The target was large ribosomal subunit protein uL13.

Target sequence: MEVIDAKNTILGRMATEVAKKAMSGEEIAIINSEFAVISGKKEDIFKKYLERKQRGTPQHGPFFPSSPDQIVRRTIRGMLPYKTKKGKEAFRRIKTYVGIPEKYKNMECRKIGKQIDKLKCNFVFIHELSKFLNGKK

Starting binder sequence: MNEEEKEEEREFLLLDAEMVLQDIYEYSNQMEYYYEQAIKNGDKEDIKQVIKAAEAIRDEIEDLKELLEEALKQ

Modelled complex:
């Protein structure tokens, strides 16, 4: 099990690397999903995700995956060939969490991908996006 | 494994099934859109898009069944 700390990490870059590791057979846990970031202008990002959610039946539907851990997990699925057996197996090797689960508190964690300290453009934290999608009343 | 690990695995399987259900809704909306275009325009290409969406829904339903069957085993 490899534990990856998503705090201040750019989601797309991390998701690509996590997908590659999972395809090679690695078991991966992603912690602090709410503190991952999406680079770009806030209004553009919010509009994009809201359109996806509303297109899926804004009045109902069994679930709208807008919690931070599920936003991250769904993004990683988009980096996998999930229609293949190998892609489905890789996806099951990836677990995402809000905060740090008790079972991982004493485990060494790593950073992967690109961090916000090297970013010169706008960005949005996943918790801000999640709040917007759920706070749309 | 232990009971806690089995319960967590079942929870992830059900969350993955939720993603598949959302995909089914999205394909259903695509299918409705192309069906309306096919009636409006009489274009065979729109009919082909309806069929393609229906095939995607069928594939998603098989994925949903597999996830739910695996969740029952946990």
């Amino acid at each position: 099990m490899e534990v990856i700390d998503a705090k201040n990490t750019i989601l797309g870059r991390m998701a690509t690397e996590v997908a590659k590791k999972a395809m090679s057979g690695e078991e991966i846990a992603i912690i602090n999903s709410e503190f991952a970031v999406i680079s770009g202008k806030k209004e553009d990002i919010f509009k994009k995700y809201l359109e996806r959610k509303q297109r899926g039946t804004p009045q109902h539907g069994p679930f709208f995956p807008s919690s931070p851990d599920q936003i991250v997990r769904r993004t990683i699925r988009g980096m996998l060939p999930y229609k293949t057996k190998k892609g489905k197996e890789a996806f099951r090797r990836i677990k995402t969490y809000v905060g740090i689960p008790e079972k991982y508190k004493n485990m060494e964690c790593r950073k992967i991908g690109k961090q916000i300290d090297k970013l010169k453009c706008n960005f949005v934290f996943i918790h801000e996006l999640s709040k917007f999608l759920n706070g749309k009343k | 494994m232990n009971e806690e690990e089995k319960e967590e695995e079942r929870e992830f399987l059900l969350l993955d099934a939720e993603m598949v259900l959302q995909d089914i809704y999205e394909y259903s909306n695509q299918m409705e859109y192309y069906y309306e275009q096919a009636i409006k325009n009489g274009d065979k290409e729109d009919i082909k898009q309806v069929i393609k969406a229906a095939e995607a829904i069928r594939d998603e339903i098989e994925d949903l069944k597999e996830l739910l069957e695996e969740a029952l085993k946990q």

All structures and all gains or losses in binding described here were predicted by computation, not measured.

The first variant introduced E8L+M19L+Y25G+E60M into the starting binder. E8 had hydrogen-bonded to target Y97 and paired with target K103, while M19 lay against target R73, R74, R77 and F91. Y25 rested on target G56, and E60 grazed target K83. The variant ranked far worse and could not be placed reliably on the target, so the starting binder remained the working design. Losing the E8 charge or the Y25 ring may have contributed.

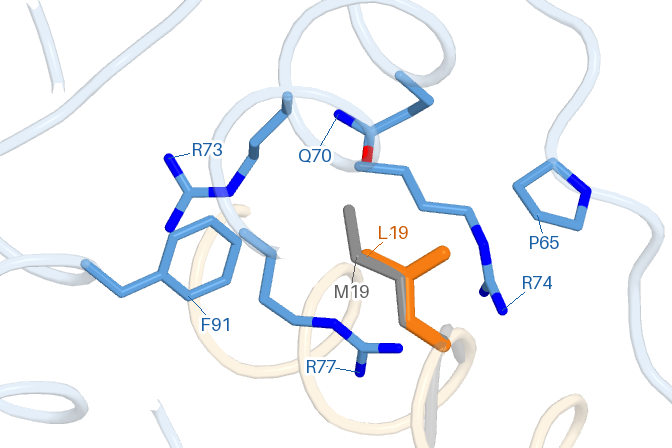
M19L overlaid on the earlier pose, with the old side chain gray, the new one orange and target residues, including R73, R74, R77 and F91, blue. These views use one predicted model apiece and draw its polar contacts as dashes; a bond that most other predictions lack is treated as absent in the text.

E8Q+D16N+L21I replaced two acids with amides. E8 and D16 had formed salt bridges with target K103 and R73, respectively, whereas L21 had no stable contact. This variant also ranked far worse, with no dependable pose. Because amides preserve size but remove charge, the loss of those ion pairs was a plausible cause.

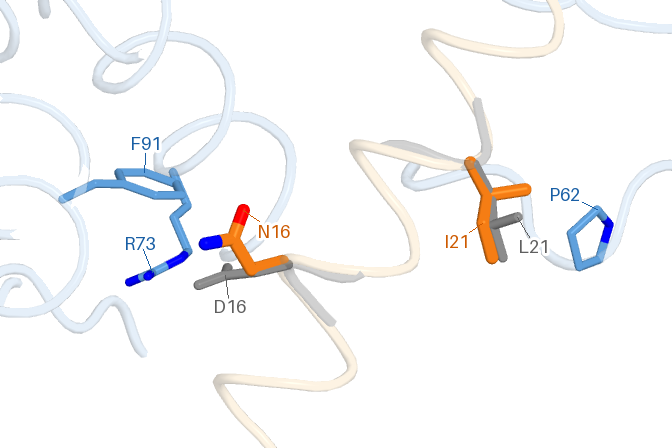
D16N and L21I overlaid on the earlier pose, with target P62, R73 and F91.

D16K+L21S+E70P altered the aspartate paired with target R73, the uninvolved L21 and a second-helix glutamate paired with target R92. It ranked far worse, and its placement was uncertain. Lysine could have repelled target R73, and proline could have distorted the helix.

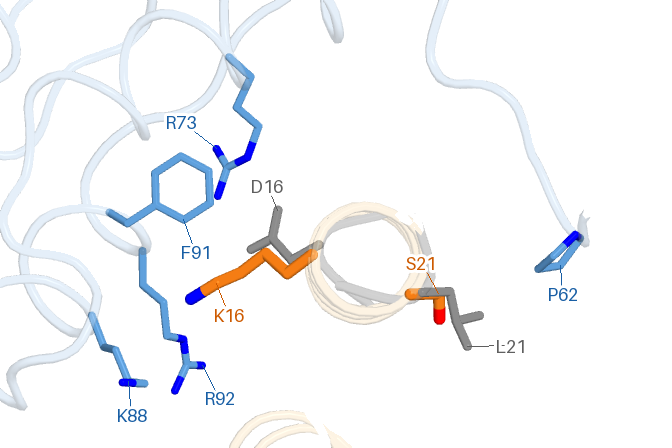
D16K and L21S superimposed on the earlier pose, near target R73, F91 and R92.

In E8R+D23P+E26T+E60S, four acids were replaced. E8 had paired with target K103 and D23 with target R74 and R77, while E26 and E60 only brushed basic target residues. The result ranked far worse and gave no reliable complex. Removing so much negative charge opposite a basic surface, with a proline in mid-helix, was probably unfavorable.

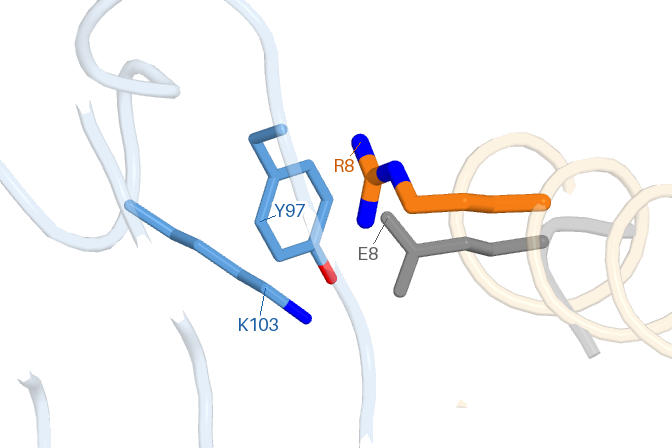
E8R with target Y97 and K103.

E8R+E18D+M19T+V20L again changed the partner of target K103, along with E18, which lay on target F63, M19, among the target arginines, and V20, at the edge of target R77. It ranked far worse. No trustworthy contacts emerged, although the charge reversal and the shorter, β-branched threonine were both possible liabilities.

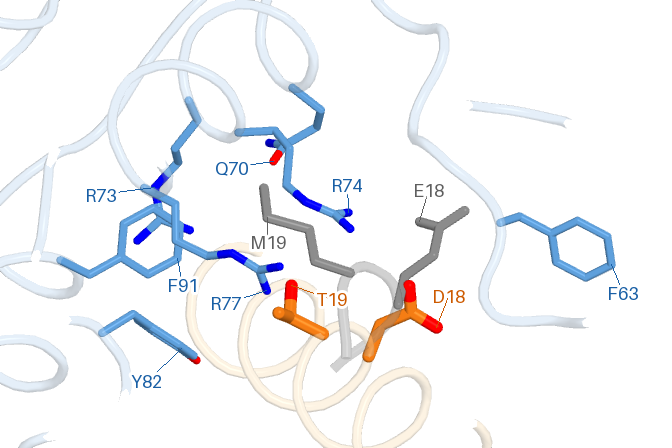
M19T and E18D with target F63, R73, R74 and R77.

E18K+M19F+L64F changed the glutamate on target F63, the methionine among the target arginines and a second-helix leucine without a stable target contact. This variant ranked better and became the working design. F19 packed against target P65, Q70, R73, R74 and F91, whereas K18 only skimmed target F63 and Q70, and binder F64 stayed out of the interface. An aromatic ring can lie along arginine side chains, making F19 a likely contributor, although its effect was not isolated.

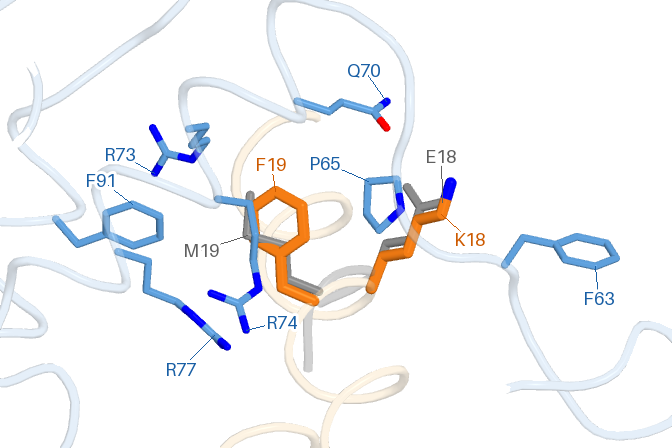
M19F and E18K with target F63, P65, Q70, R73, R74 and F91.

Q22E+Y25F+E26I+Q30D lay farther along the first helix. In the working design, Q22 touched target F64, Y25 had shifted onto target H60 and P62, E26 grazed target R52 and R55, and Q30 had no regular partner. The combination ranked better and was carried forward. E22 contacted target G56 and F64, F25 covered target G56, T57, P58 and F64, and I26 met target R55 and G56. K18 gained packing on target F64 and hydrogen bonds to target Q70 and the P65 backbone, while F19 lost contact with that proline. The more nonpolar surface at positions 25 and 26 may have fitted better around target G56, where the lack of a side chain exposes the backbone.

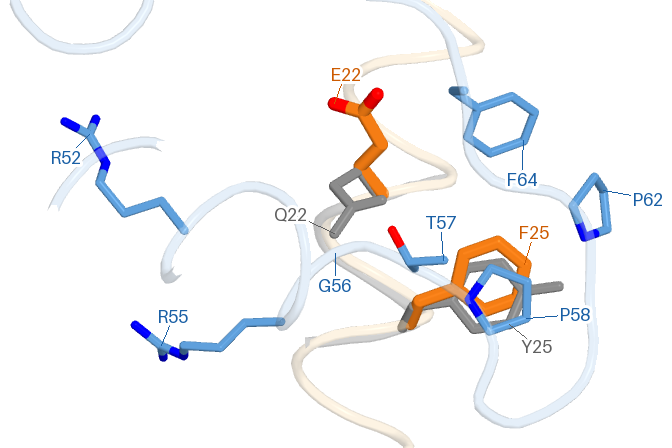
Y25F and Q22E with target R55, G56, T57, P58 and F64.

E8G+D16M+F25H+L67F replaced the partners of target K103 and R73, the ring over target G56 and P58, and a leucine at the margin of target Y82. It ranked far worse than the working design and lacked a credible pose. The result was consistent with a need for acids at positions 8 and 16, although the more polar histidine could also have mattered.

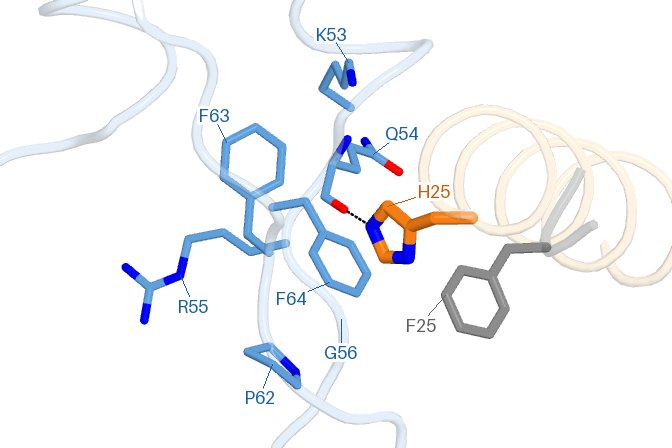
F25H with target R55, G56, P62 and F64.

Before L15I+D16N+D59E, L15 lay against target Q70 and R73, D16 engaged target R73 and F91, and D59 had no consistent contact. Although chemically modest, these changes ranked far worse and left the binding mode unresolved. Neutralizing D16 was again a suspect, as was the lower helix preference of isoleucine.

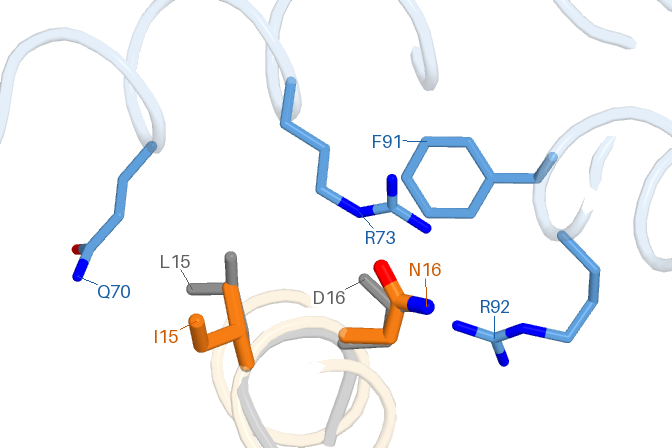
L15I and D16N overlaid on the earlier pose, with target Q70, R73, F91 and R92.

F12N+I39M+D63V+L67N removed a ring that rested on target R73, K95 and Y97 and an aspartate that bridged target K83 and K88. I39 lay outside the interface, and L67 only brushed target Y82. The variant ranked far worse, with no well-defined complex. A small, polar asparagine probably could not replace the broad packing surface of F12.

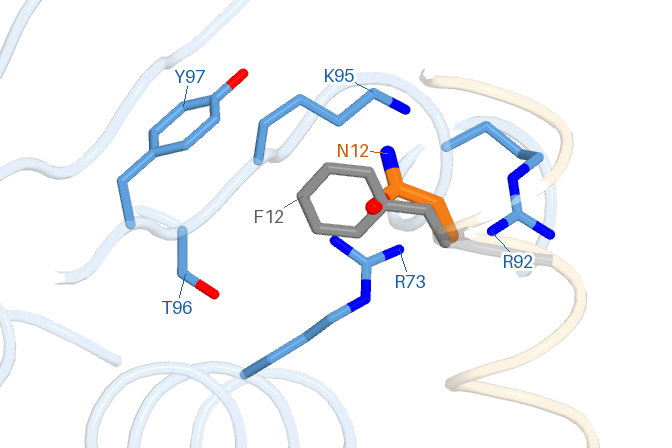
F12N superimposed on the earlier pose, with target R73, K95 and Y97.

L15F+I26A+E60D changed the leucine on target Q70 and R73, the isoleucine on target R55 and G56, and a glutamate now paired with target K83. It too ranked far worse. D60 kept the salt bridge, but F15 retained only target Q70 and A26 only target R55, while L21 and F25 both lost target F64. Reduced packing along the first helix seemed the likeliest explanation.

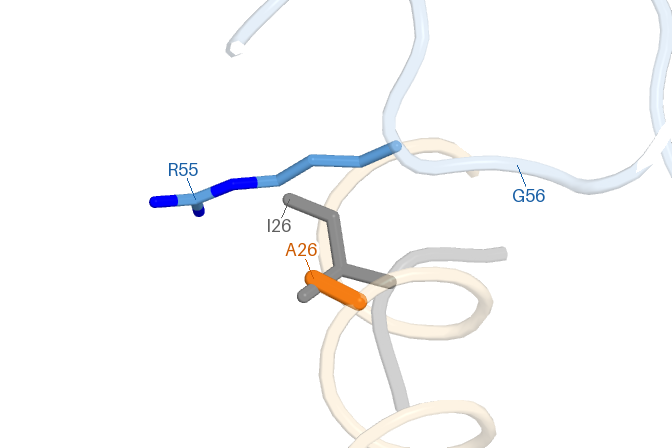
I26A with target R55 and G56.

F19L+I26M+D63V replaced the ring contacting target Q70, R73, R74 and F91, the isoleucine on target R55 and G56, and the acid between target K83 and K88. The variant ranked far worse. L19 contacted only target R74 and M26 only target R55, while L15 lost target R73 and F25 lost target P58. V63 settled against target Y82 and K83, and the second helix gained other contacts, but these apparently did not offset the losses in the first.

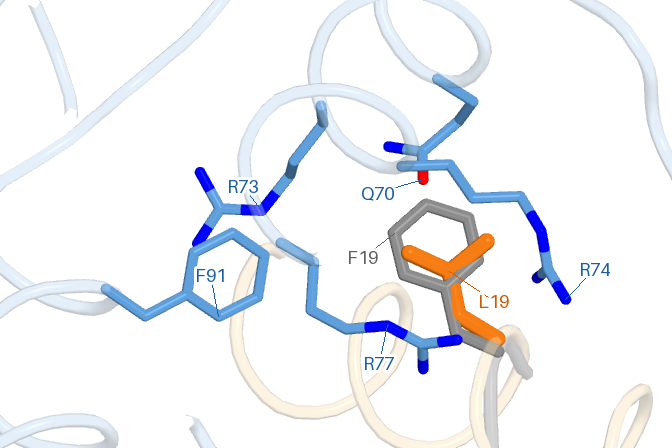
F19L with target Q70, R73, R74, R77 and F91.

In V20S+D63V+E70D, the original valine had grazed target R77 and Y82, D63 had bridged target K83 and K88, and E70 no longer had a stable partner. This variant ranked better and became the working design. S20 hydrogen-bonded to target R77, V63 packed against target Y82 and K83, and D70 paired with target K88 and R92. D23 added a salt bridge to target R52, and E60 engaged target R77 and Y82, although F19 lost target F91. The wider polar network may have produced the gain. D63V had also appeared in two far worse variants, suggesting that their other changes caused those losses.

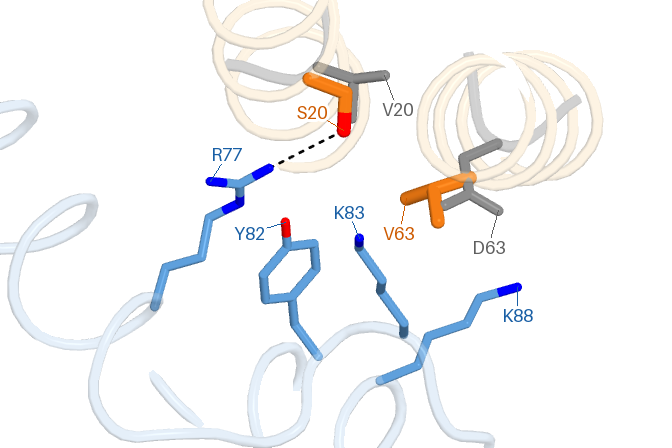
D63V and V20S with target R77, Y82, K83 and K88.

E22I+D23E+I26E+E60F involved three salt-bridging acids: E22 with target R74, D23 with target R52, R74 and R77, and E60 with target R77 and K83. I26 had rested on target R55 and G56. The variant ranked far worse and could not be positioned with confidence. Nonpolar residues at positions 22 and 60 presumably deprived the basic target residues of charge partners.

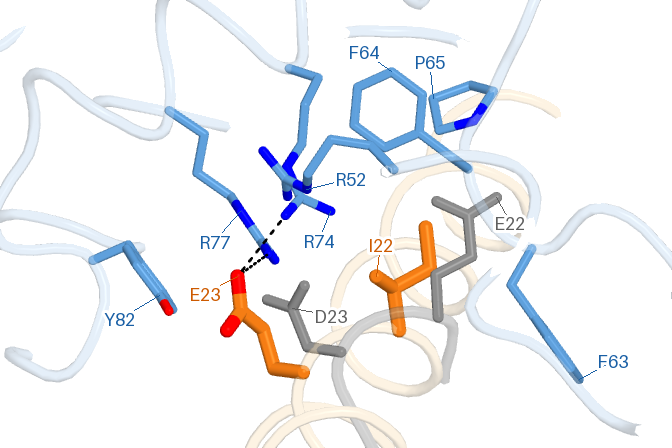
E22I and D23E with target R52, F64, R74 and R77.

Next came E8D+F19L+F25L+Q74L. E8 had engaged target Y97 and K103, F19 lay against target Q70, R73, R74 and R77, F25 covered target G56 and P58, and the binder's terminal Q74 brushed target R92. The variant ranked far worse. D8 kept its salt bridge but lost target Y97, L19 retained only target R74 and R77, L25 moved to target F64, and L74 had no stable contact. Binder E9, F12 and K18 also lost interactions. The smaller side chains probably lacked the reach or surface of the originals.

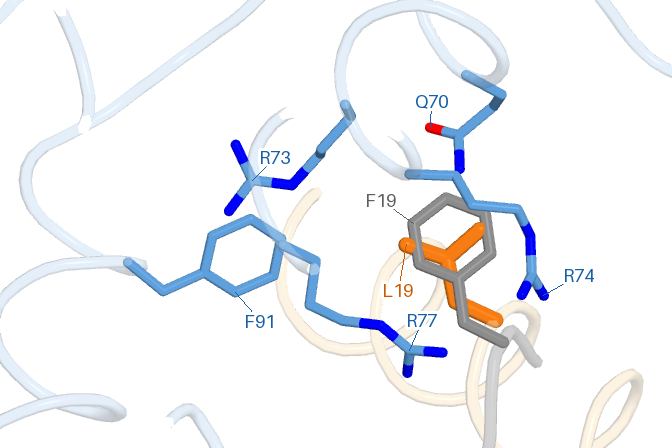
F19L among target Q70, R73, R74, R77 and F91.

F19A+E22D+F25H changed the same two rings and the glutamate that touched target F64 and R74. Again the result ranked far worse. A19 touched only target R74, and D22 kept its salt bridge, but D22, H25 and I26 now lay against target F63. K18, S20 and D23 lost their links to target Q70, R77 and R52, respectively. Without the phenylalanines, the helix may have seated differently.

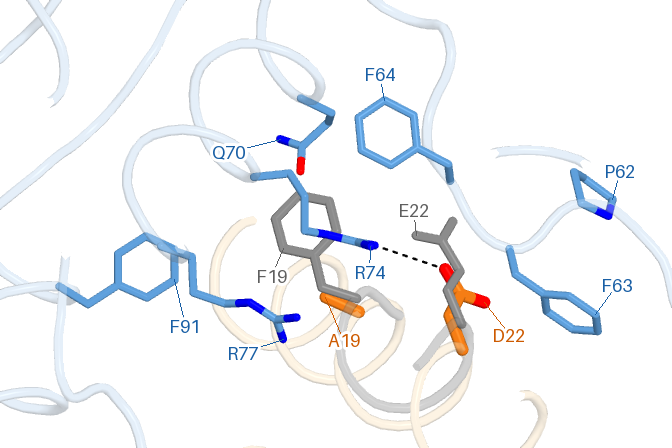
F19A and E22D with target F63, F64, Q70, R74 and R77.

F19Y+S20F+N29V altered the ring among the target arginines, the serine bonded to target R77 and an asparagine bonded to the backbone of target R55. It ranked far worse, with no reliable pose. Neither F20 nor V29 could supply a side-chain hydrogen bond, and the added bulk may have crowded target R77.

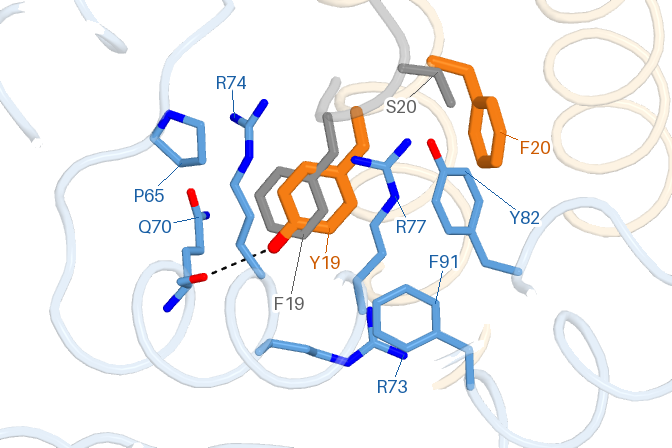
F19Y and S20F with target R73, R74, R77 and Y82.

L15Y+F19Y+F25L replaced the leucine on target Q70 and R73, the neighboring F19 ring and the ring on target G56 and P58. This variant ranked far worse and yielded no dependable contacts to explain why. Both variants containing Y19 fared poorly, suggesting that its hydroxyl was hard to accommodate, but it was never tested alone.

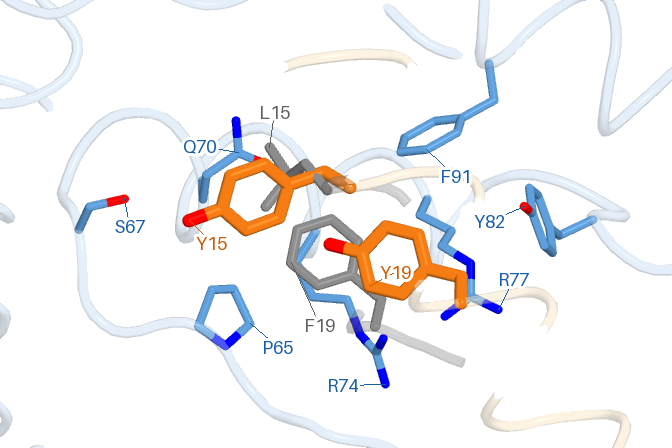
F19Y and L15Y with target P65, Q70, R74 and R77.

The best design overall combined E18K+M19F+L64F, Q22E+Y25F+E26I+Q30D and V20S+D63V+E70D. It ranked far better than the starting binder, and its interface was predicted with confidence.

Final binder sequence: MNEEEKEEEREFLLLDAKFSLEDIFIYSNDMEYYYEQAIKNGDKEDIKQVIKAAEAIRDEIEVFKELLEDALKQ

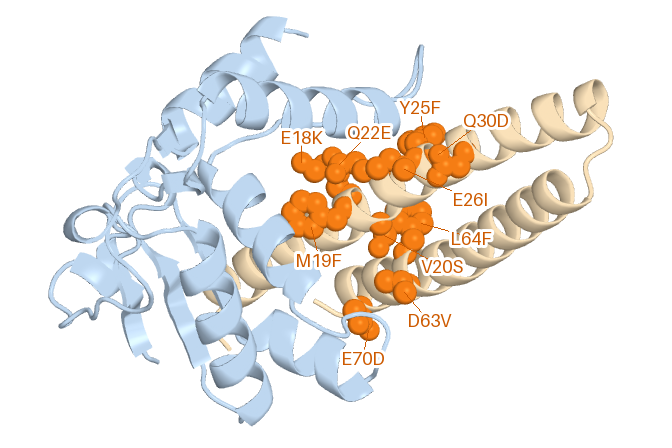
The final complex, with the target pale blue, the binder pale orange and side chains that differ from the start shown as orange spheres.

Because changes were always made in groups, preferences at single positions remained inferences. The predictions favored a first helix that combined nonpolar packing with acids facing the target's arginines and lysines. Phenylalanine suited position 12 against target R73, K95 and Y97, position 19 against target Q70, R73, R74 and R77, and position 25 over target G56 and P58, with support from aliphatic L15 and I26. Among the acids, E8 paired with target K103, E9 with target R92 and K95, D16 with target R73, and E22 and D23 with the cluster around target R74. K18, S20 and N29 supplied hydrogen bonds. On the second helix, the favored design placed V63 against target Y82 and used E60, E66 and D70 to meet target R77, K83, K88 and R92.

The predictions disfavored variants that neutralized or reversed the acids at positions 8 and 16, put nonpolar residues at 22 and 60, or introduced proline into a helix. They also argued against replacing L15, I26 or any of the three interface phenylalanines, even with residues of similar chemistry.